Reading the interface of a minibinder for ornithine carbamoyltransferase

The starting design is a helical, 68-residue minibinder that rests its first and third helices against ornithine carbamoyltransferase from Pseudomonadota.

Target sequence: MTQNLRNRSRQGFETMSPLEVTALLANARTLQRAAQEGTTQPLLKGKNFGLLCEAADHPDAQLFRRAAVELGAHVAHIRPSLSELTTPQEVQHTARVLGRLYDAVECQGMPPALVQLVGGDAGVPVYDGIAGGDHPTARLADQLDGSSPPEDRRRFVLQALLIGTIA

Starting design: DEIVDEFLRKLREHIRERGSLEGFDLKKYKRALKRLKIEDPEKANLLKAAIRIAEEYQKEERRRRRRR

Computed backbone of the complex, before any changes:
């Protein structure tokens, strides 16, 4: 019995069940221990992520890239070119291409309605700022052991989310 | 459309094999776009989106290398 976090909206993460939160945190704690012991496994090896954001050096983009690459994934930074996504047809074509190229897509700094449209046509997980500090899951990092800095704890929760949504 | 499916498949394979789109030649598909705009404008829009995404990926890879 597994609940797949795949296709869960940003708002849907606000209402995770206690069981889902417990399972996510258990996975994050395992990742934390592996990092502390130097035994991190490449659990996302062979996976490709699209990262739609304007600035590659934005902290949210850097967190997402580090989280995924540390687990063996490839991350492609793509500027969203929002001026070319003004009709539903243009959005549909973009979503379909992204879904053919990547196993999942992270959207940062995009209007929520646009992210929802992309998610409806991509056929792969599409996140709405999952690496952002205002994401509903960001504060779950506070429940990890304080022996890791806050930035690392954020990364471990994010990694657990990526593993749980892409599988 | 067969040309769009071929393009996307080759892009995905290139990314999986190389971890980038460095060295992927877009000229064949840009020429195909010119013809497709006349023959099937709806499919041309899909190919245009794919080319744009590939170009943006290549541009960002060049920007990353220049930052060093």
């Amino acid at each position: 019995m597994t609940q797949n976090l795949r296709n869960r909206s940003r708002q849907g993460f606000e209402t995770m069940s206690p069981l889902e939160v417990t399972a996510l945190l258990a996975n994050a704690r395992t990742l934390q221990r592996a990092a502390q012991e130097g035994t991190t496994q490449p659990l996302l090896k062979g996976k490709n992520f699209g990262l739609l954001c304007e600035a590659a050096d934005h902290p949210d983009a850097q967190l997402f890239r580090r989280a995924a690459v540390e687990l063996g994934a490839h991350v492609a930074h793509i500027r969203p070119s929002l001026s070319e996504l003004t009709t539903p047809q243009e959005v549909q074509h973009t979503a379909r291409v992204l879904g053919r190229l990547y196993d999942a897509v992270e959207c940062q700094g995009m209007p929520p309605a646009l992210v929802q449209l992309v998610g409806g046509d991509a056929g792969v997980p599409v996140y709405d700022g999952i690496a952002g500090g205002d994401h509903p899951t960001a504060r779950l990092a506070d429940q990890l052991d304080g022996s890791s800095p806050p930035e690392d704890r954020r990364r471990f929760v994010l990694q657990a989310l990526l593993i749980g949504t892409i599988a | 459309d067969e040309i769009v499916d071929e393009f996307l498949r080759k892009l995905r394979e290139h990314i999986r094999e190389r971890g980038s789109l460095e060295g992927f030649d877009l000229k064949k598909y840009k020429r195909a776009l010119k013809r497709l705009k006349i023959e099937d404008p709806e499919k041309a829009n899909l190919l245009k989106a794919a080319i744009r995404i590939a170009e943006e990926y290549q541009k960002e890879e060049r920007r990353r290398r220049r930052r060093r």

On binder helix 1, Leu8 and Leu11 cover target Leu101, while Asp5 and Arg12 form salt bridges with target Arg100 and Asp103. Helix 3 runs past target His93, Val97 and Leu98 to the strand carrying Ala76 and His77.

All structures and effects on binding here are computed, not measured. Each mutant alters the baseline, the best binder so far, which is initially the starting design.

1. Binder Arg52 forms a salt bridge with target Glu84, and binder Glu60 hydrogen-bonds to target His77. Would I regret ordering R52K with E60D? Prediction: Probably; binding gets worse. Both new residues keep those contacts, though binder Ile53 leaves target Thr94. Shorter side chains may shift the helix, but neither substitution can be singled out.

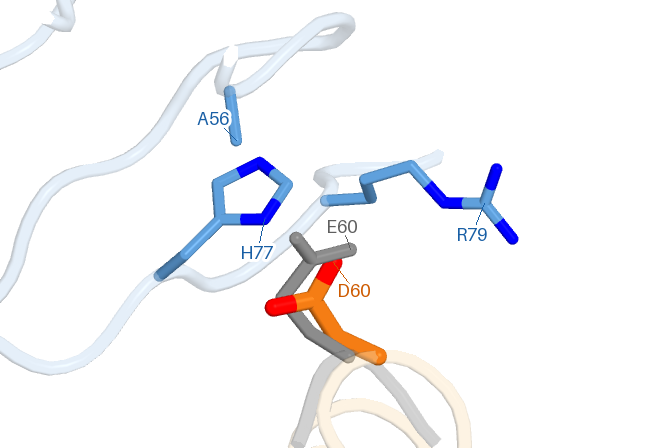
E60D near target Ala56, His77 and Arg79, with the old side chain gray, the new one orange and target residues blue. These views use one predicted model apiece and draw its polar contacts as dashes; the text goes by what most predictions agree on, which may be fewer bonds.

2. Binder Asn45 rests on target His93, and binder Arg52 pairs with target Glu84. What's the likely effect of N45D with R52E? Prediction: Likely a loss in binding. Asp45 still meets His93, but Glu52 has no lasting partner, and binder Ile53 leaves target Thr94. Repulsion from Glu84 may contribute.

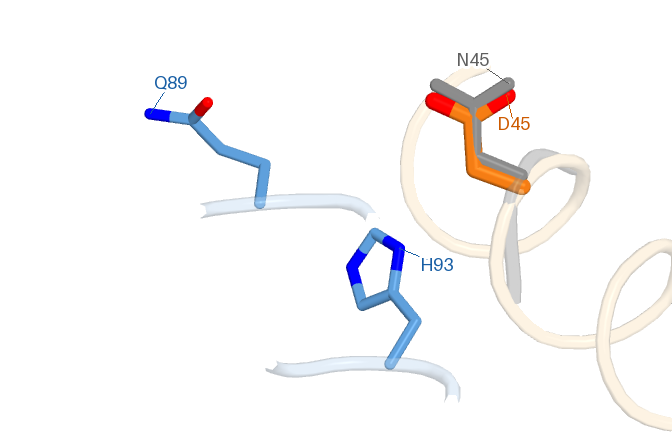
N45D beside target Gln89 and His93.

3. Binder Arg52 and Glu60 engage target Glu84 and His77, respectively. Which way does R52K with E60T shift affinity? Prediction: Downward; affinity likely drops. Thr60 hydrogen-bonds to the His77 backbone, while Lys52 only grazes Glu84. The missing salt bridge may matter, although mutant 1 keeps it and also falls behind.

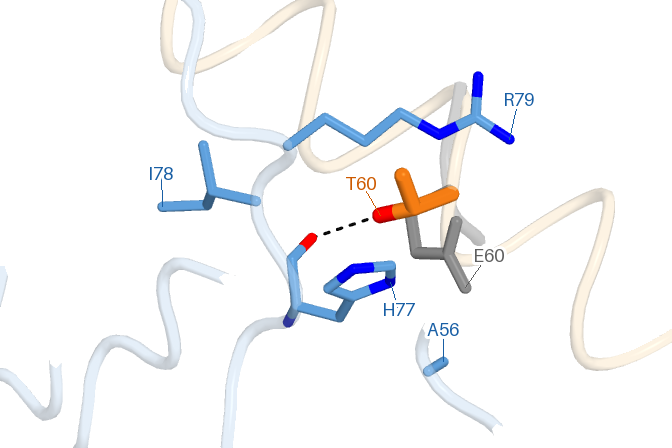
E60T with target His77, Ile78 and Arg79.

4. Binder Glu42 makes only glancing contact with target His93. Is E42V a substitution I'd regret? Prediction: Probably; binding gets much worse. Val42 is just as peripheral, and binder Ile53 loses target Thr94. The contacts do not explain so large a drop.

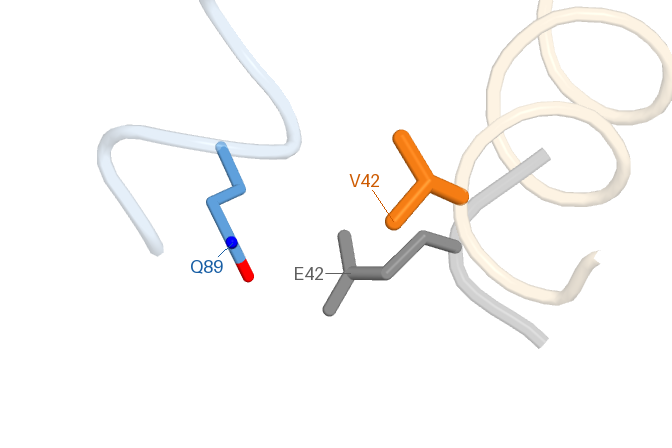
E42V near target Gln89.

5. Binder Ala49 sits against target His93, while binder Glu56 skims target His77, Ile78, Arg79 and Ser81. What should we expect from A49R with E56F? Prediction: Likely a large loss in binding. Arg49 forms salt bridges with target Glu84 and Glu90, and Phe56 lies against target His77, Ile78, Arg79 and Leu82. However, binder Ile53 loses target Leu98, and binder Glu60 loses its hydrogen bond to His77. The bulkier pair may gain contacts at the expense of the existing fit.

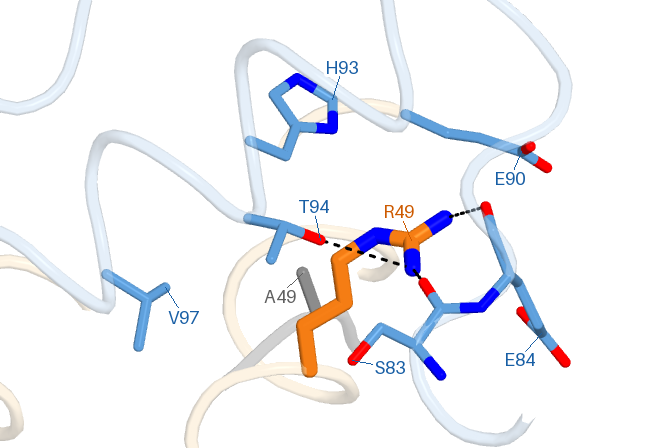
A49R among target Glu84, Glu90, His93 and Thr94.

6. Binder Arg12 pairs with target Asp103 and hydrogen-bonds to the backbone of target Arg100 and Leu101. In which direction does R12P move affinity? Prediction: Sharply downward. The binder can no longer be placed reliably. Proline cannot replace arginine's bonds and probably also disrupts helix 1.

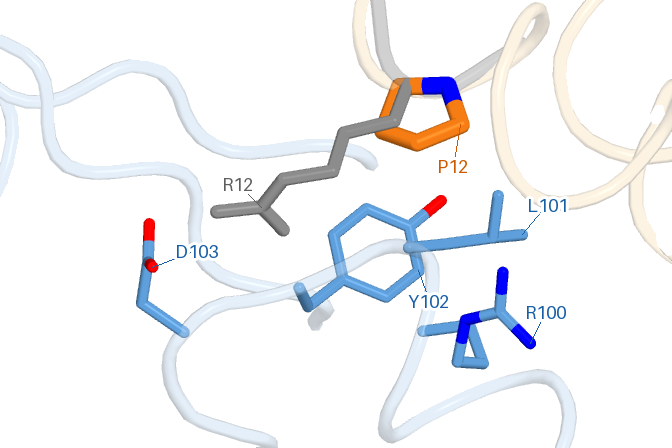
R12P with target Arg100, Leu101, Tyr102 and Asp103.

7. The methyl group of binder Ala49 lies against target His93. Would ordering A49Y be cause for regret? Prediction: Probably; binding gets far worse. No dependable bound arrangement emerges, suggesting that an aromatic ring is too large for this space between helices.

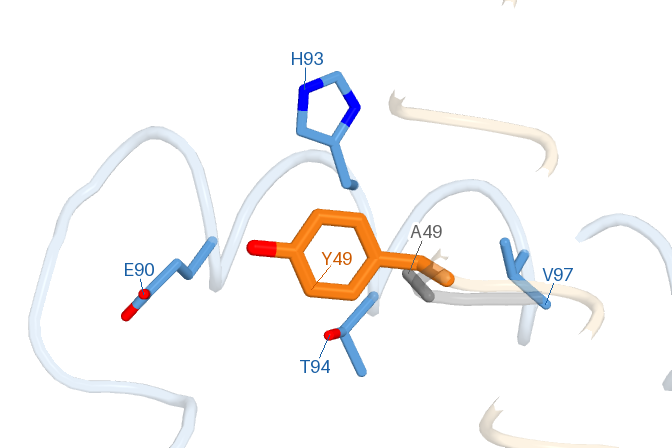
A49Y among target Glu90, His93, Thr94 and Val97.

8. Binder Tyr57 leans on target Ala76. What's the likely effect of Y57H? Prediction: Likely a gain in binding. His57 keeps Ala76, adds target Ile78 and hydrogen-bonds to target Tyr102. Binder Glu56 gains a salt bridge to target Arg79, although binder Arg12 loses its bond to the target Leu101 backbone. The smaller polar ring seems to fit better beside the strand. This mutant becomes the baseline.

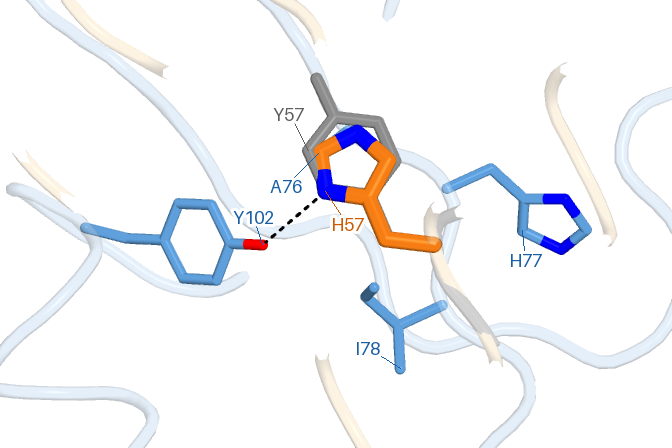
Y57H with target Ala76, His77, Ile78 and Tyr102.

9. Binder His57 touches target Ala76 and Ile78 and bonds to Tyr102. Which way does H57W shift affinity? Prediction: Downward, by a large margin. Trp57 contacts target His74, Ala76 and Tyr102, but gives up Ile78 and moves its hydrogen bond to His74. Binder Leu8 also loses target Val97, so the large ring may disturb how both helices sit.

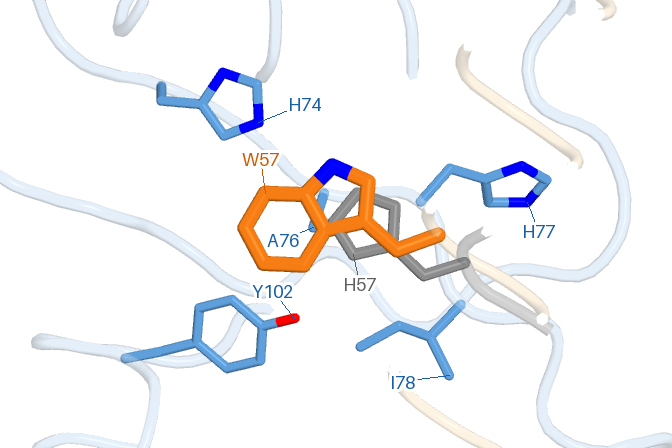
H57W with target His74, Ala76, Ile78 and Tyr102.

10. Binder Asp5 pairs with target Arg100, and binder Ala49 meets target His93. Would I regret ordering D5L with A49V? Prediction: Probably; binding weakens. Leu5 hardly reaches Arg100, while Val49 adds target Thr94. Binder Ile15 leaves target Tyr102, and binder Glu56 loses its salt bridge. Lost charge pairing, crowding at position 49, or both could be responsible.

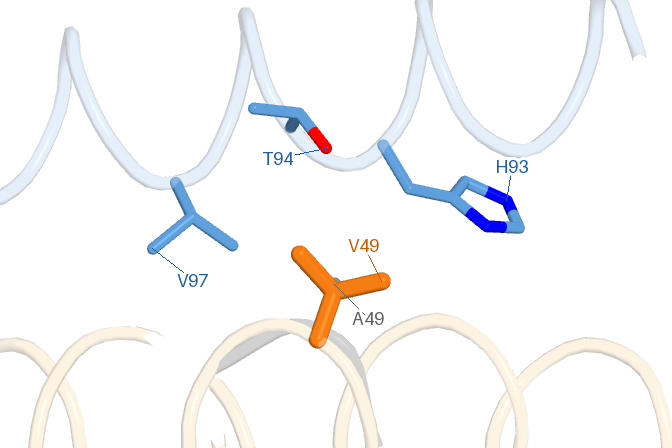
A49V beside target His93, Thr94 and Val97.

11. Binder Arg12 pairs with target Asp103, and binder His57 bonds to target Tyr102. What's the likely result of R12W with H57Y? Prediction: Likely a large loss in binding. The binder's placement becomes uncertain. This mutant is simply the starting design with Trp12, which points to the replacement of arginine as the reason it fails to settle.

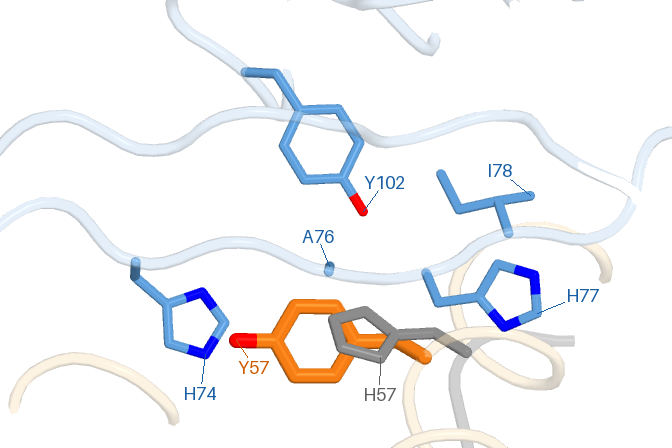
H57Y near target His74, Ala76, Ile78 and Tyr102.

12. Binder Leu8 nestles against target Val97, Arg100 and Leu101. In which direction does L8I move affinity? Prediction: Neither; affinity is likely about unchanged. Ile8 retains only Arg100 of the three, but similar size and hydrophobicity may suffice. The baseline keeps Leu8.

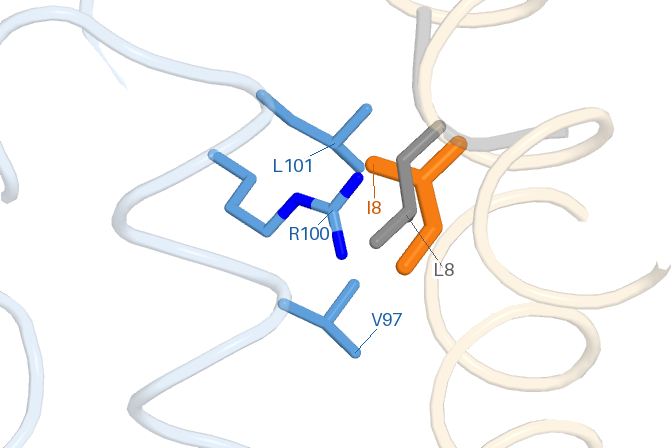
L8I with target Val97, Arg100 and Leu101.

13. Binder Arg16 bonds to the target Gly46 backbone and pairs with target Asp103, while binder Glu60 bonds to target His77. Is R16S with E60D an order I'd regret? Prediction: No, it improves binding. Ser16 has no lasting contact, but Asp60 forms a salt bridge with target Arg65, touches Ala76 and bonds to the His77 backbone. Binder Arg12 and Glu56 gain bonds to the backbone at target Leu101 and Arg79. The shorter acid may suit the strand, yet E60D also appears in mutant 1, so credit stays with the pair. Both substitutions enter the baseline.

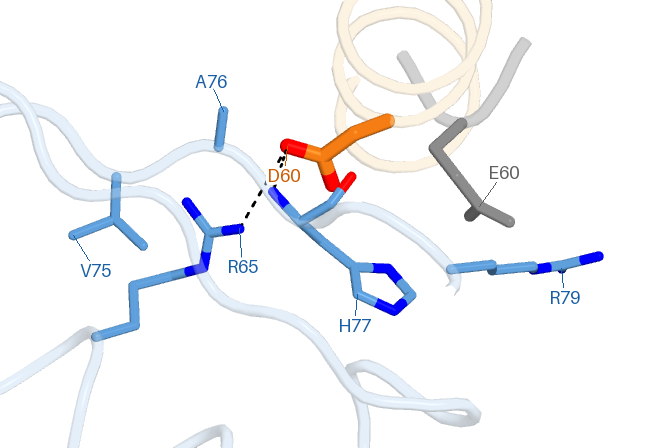
E60D with target Arg65, Ala76 and His77.

14. Binder Leu46 rests on target His93. What's the likely effect of L46E? Prediction: Likely no real change. Glu46 keeps that contact, suggesting that the position need not be hydrophobic. The baseline retains Leu46.

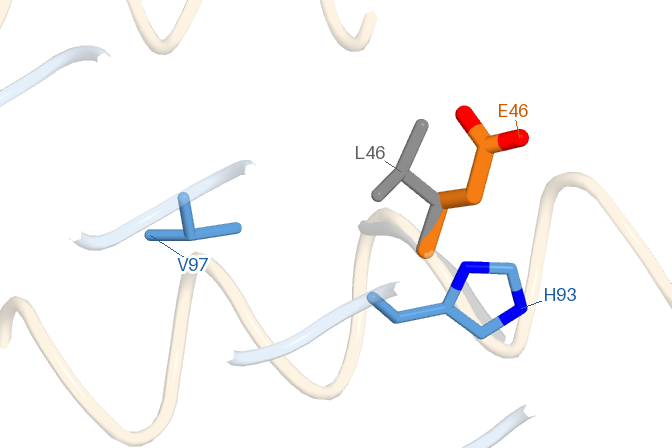
L46E beside target His93 and Val97.

15. Binder Arg52 now hydrogen-bonds to target Ser81 and the Arg79 backbone. Which way does R52H shift affinity? Prediction: Downward; affinity likely drops. His52 instead bonds to the target Leu82 backbone and touches Ser83, while binder Glu56 loses its packing against Arg79. Arginine's reach and multiple hydrogen-bond donors may suit this loop better.

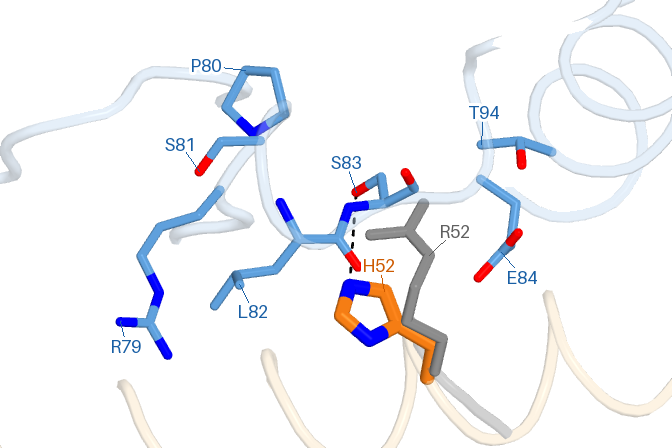
R52H near target Arg79, Ser81, Leu82 and Ser83.

16. Binder Arg67, near the chain's end, has no persistent target partner. Would I regret ordering R67H? Prediction: Not really; binding is about the same. His67 finds no partner either, probably because it lies outside the interface. The baseline stays.

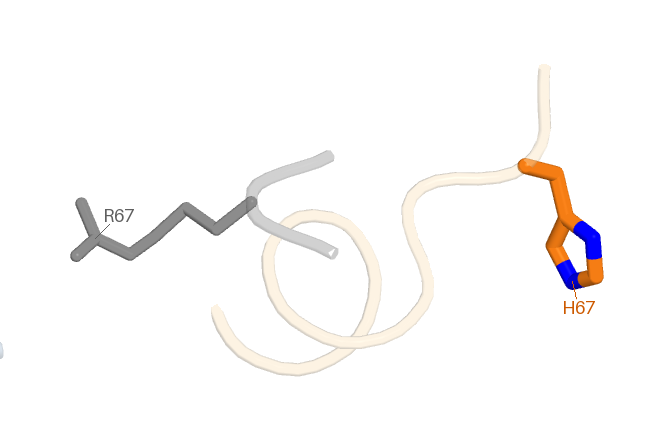
R67H, with the old binder laid onto the new pose and no target residue close enough to draw.

The best design is mutant 13, which carries R16S, Y57H and E60D. It is predicted to bind far better than the starting design, with a confidently modelled interface.

Final design: DEIVDEFLRKLREHISERGSLEGFDLKKYKRALKRLKIEDPEKANLLKAAIRIAEEHQKDERRRRRRR

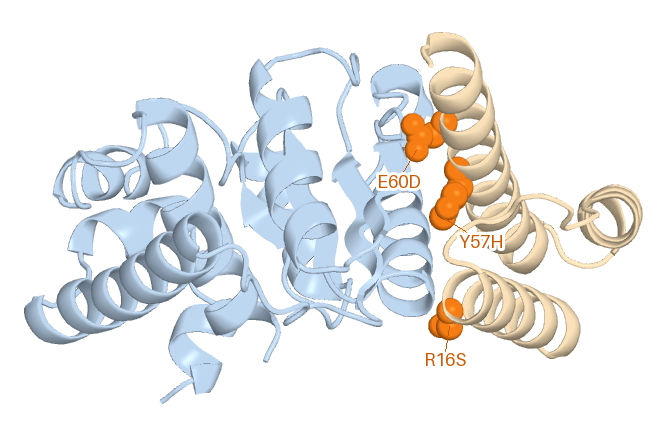
The final complex, with the target pale blue, the binder pale orange and side chains that differ from the start as orange spheres.

The predictions favor a hydrophobic center flanked by well-placed polar groups. Binder Leu8, Leu11, Ile15, Ala50 and Ile53 cover the target patch around Val97, Leu98 and Leu101. On helix 1, they favor arginine at 12 facing target Asp103 and, less certainly, aspartate at 5 facing target Arg100. On helix 3, they favor a small alanine at 49 against target His93, a long arginine at 52 reaching the loop around target Ser81, and a compact histidine at 57 bonding to target Tyr102. Aspartate at 60, which meets target Arg65 and His77, is favored together with serine at 16.

Binder positions 8, 46 and 67 tolerate the substitutions tried. The predictions argue against proline or tryptophan at 12, valine at 42, bulk at 49, histidine at 52 and tryptophan at 57. Extra contacts from a larger side chain are no guarantee of better predicted binding, especially when existing contacts give way.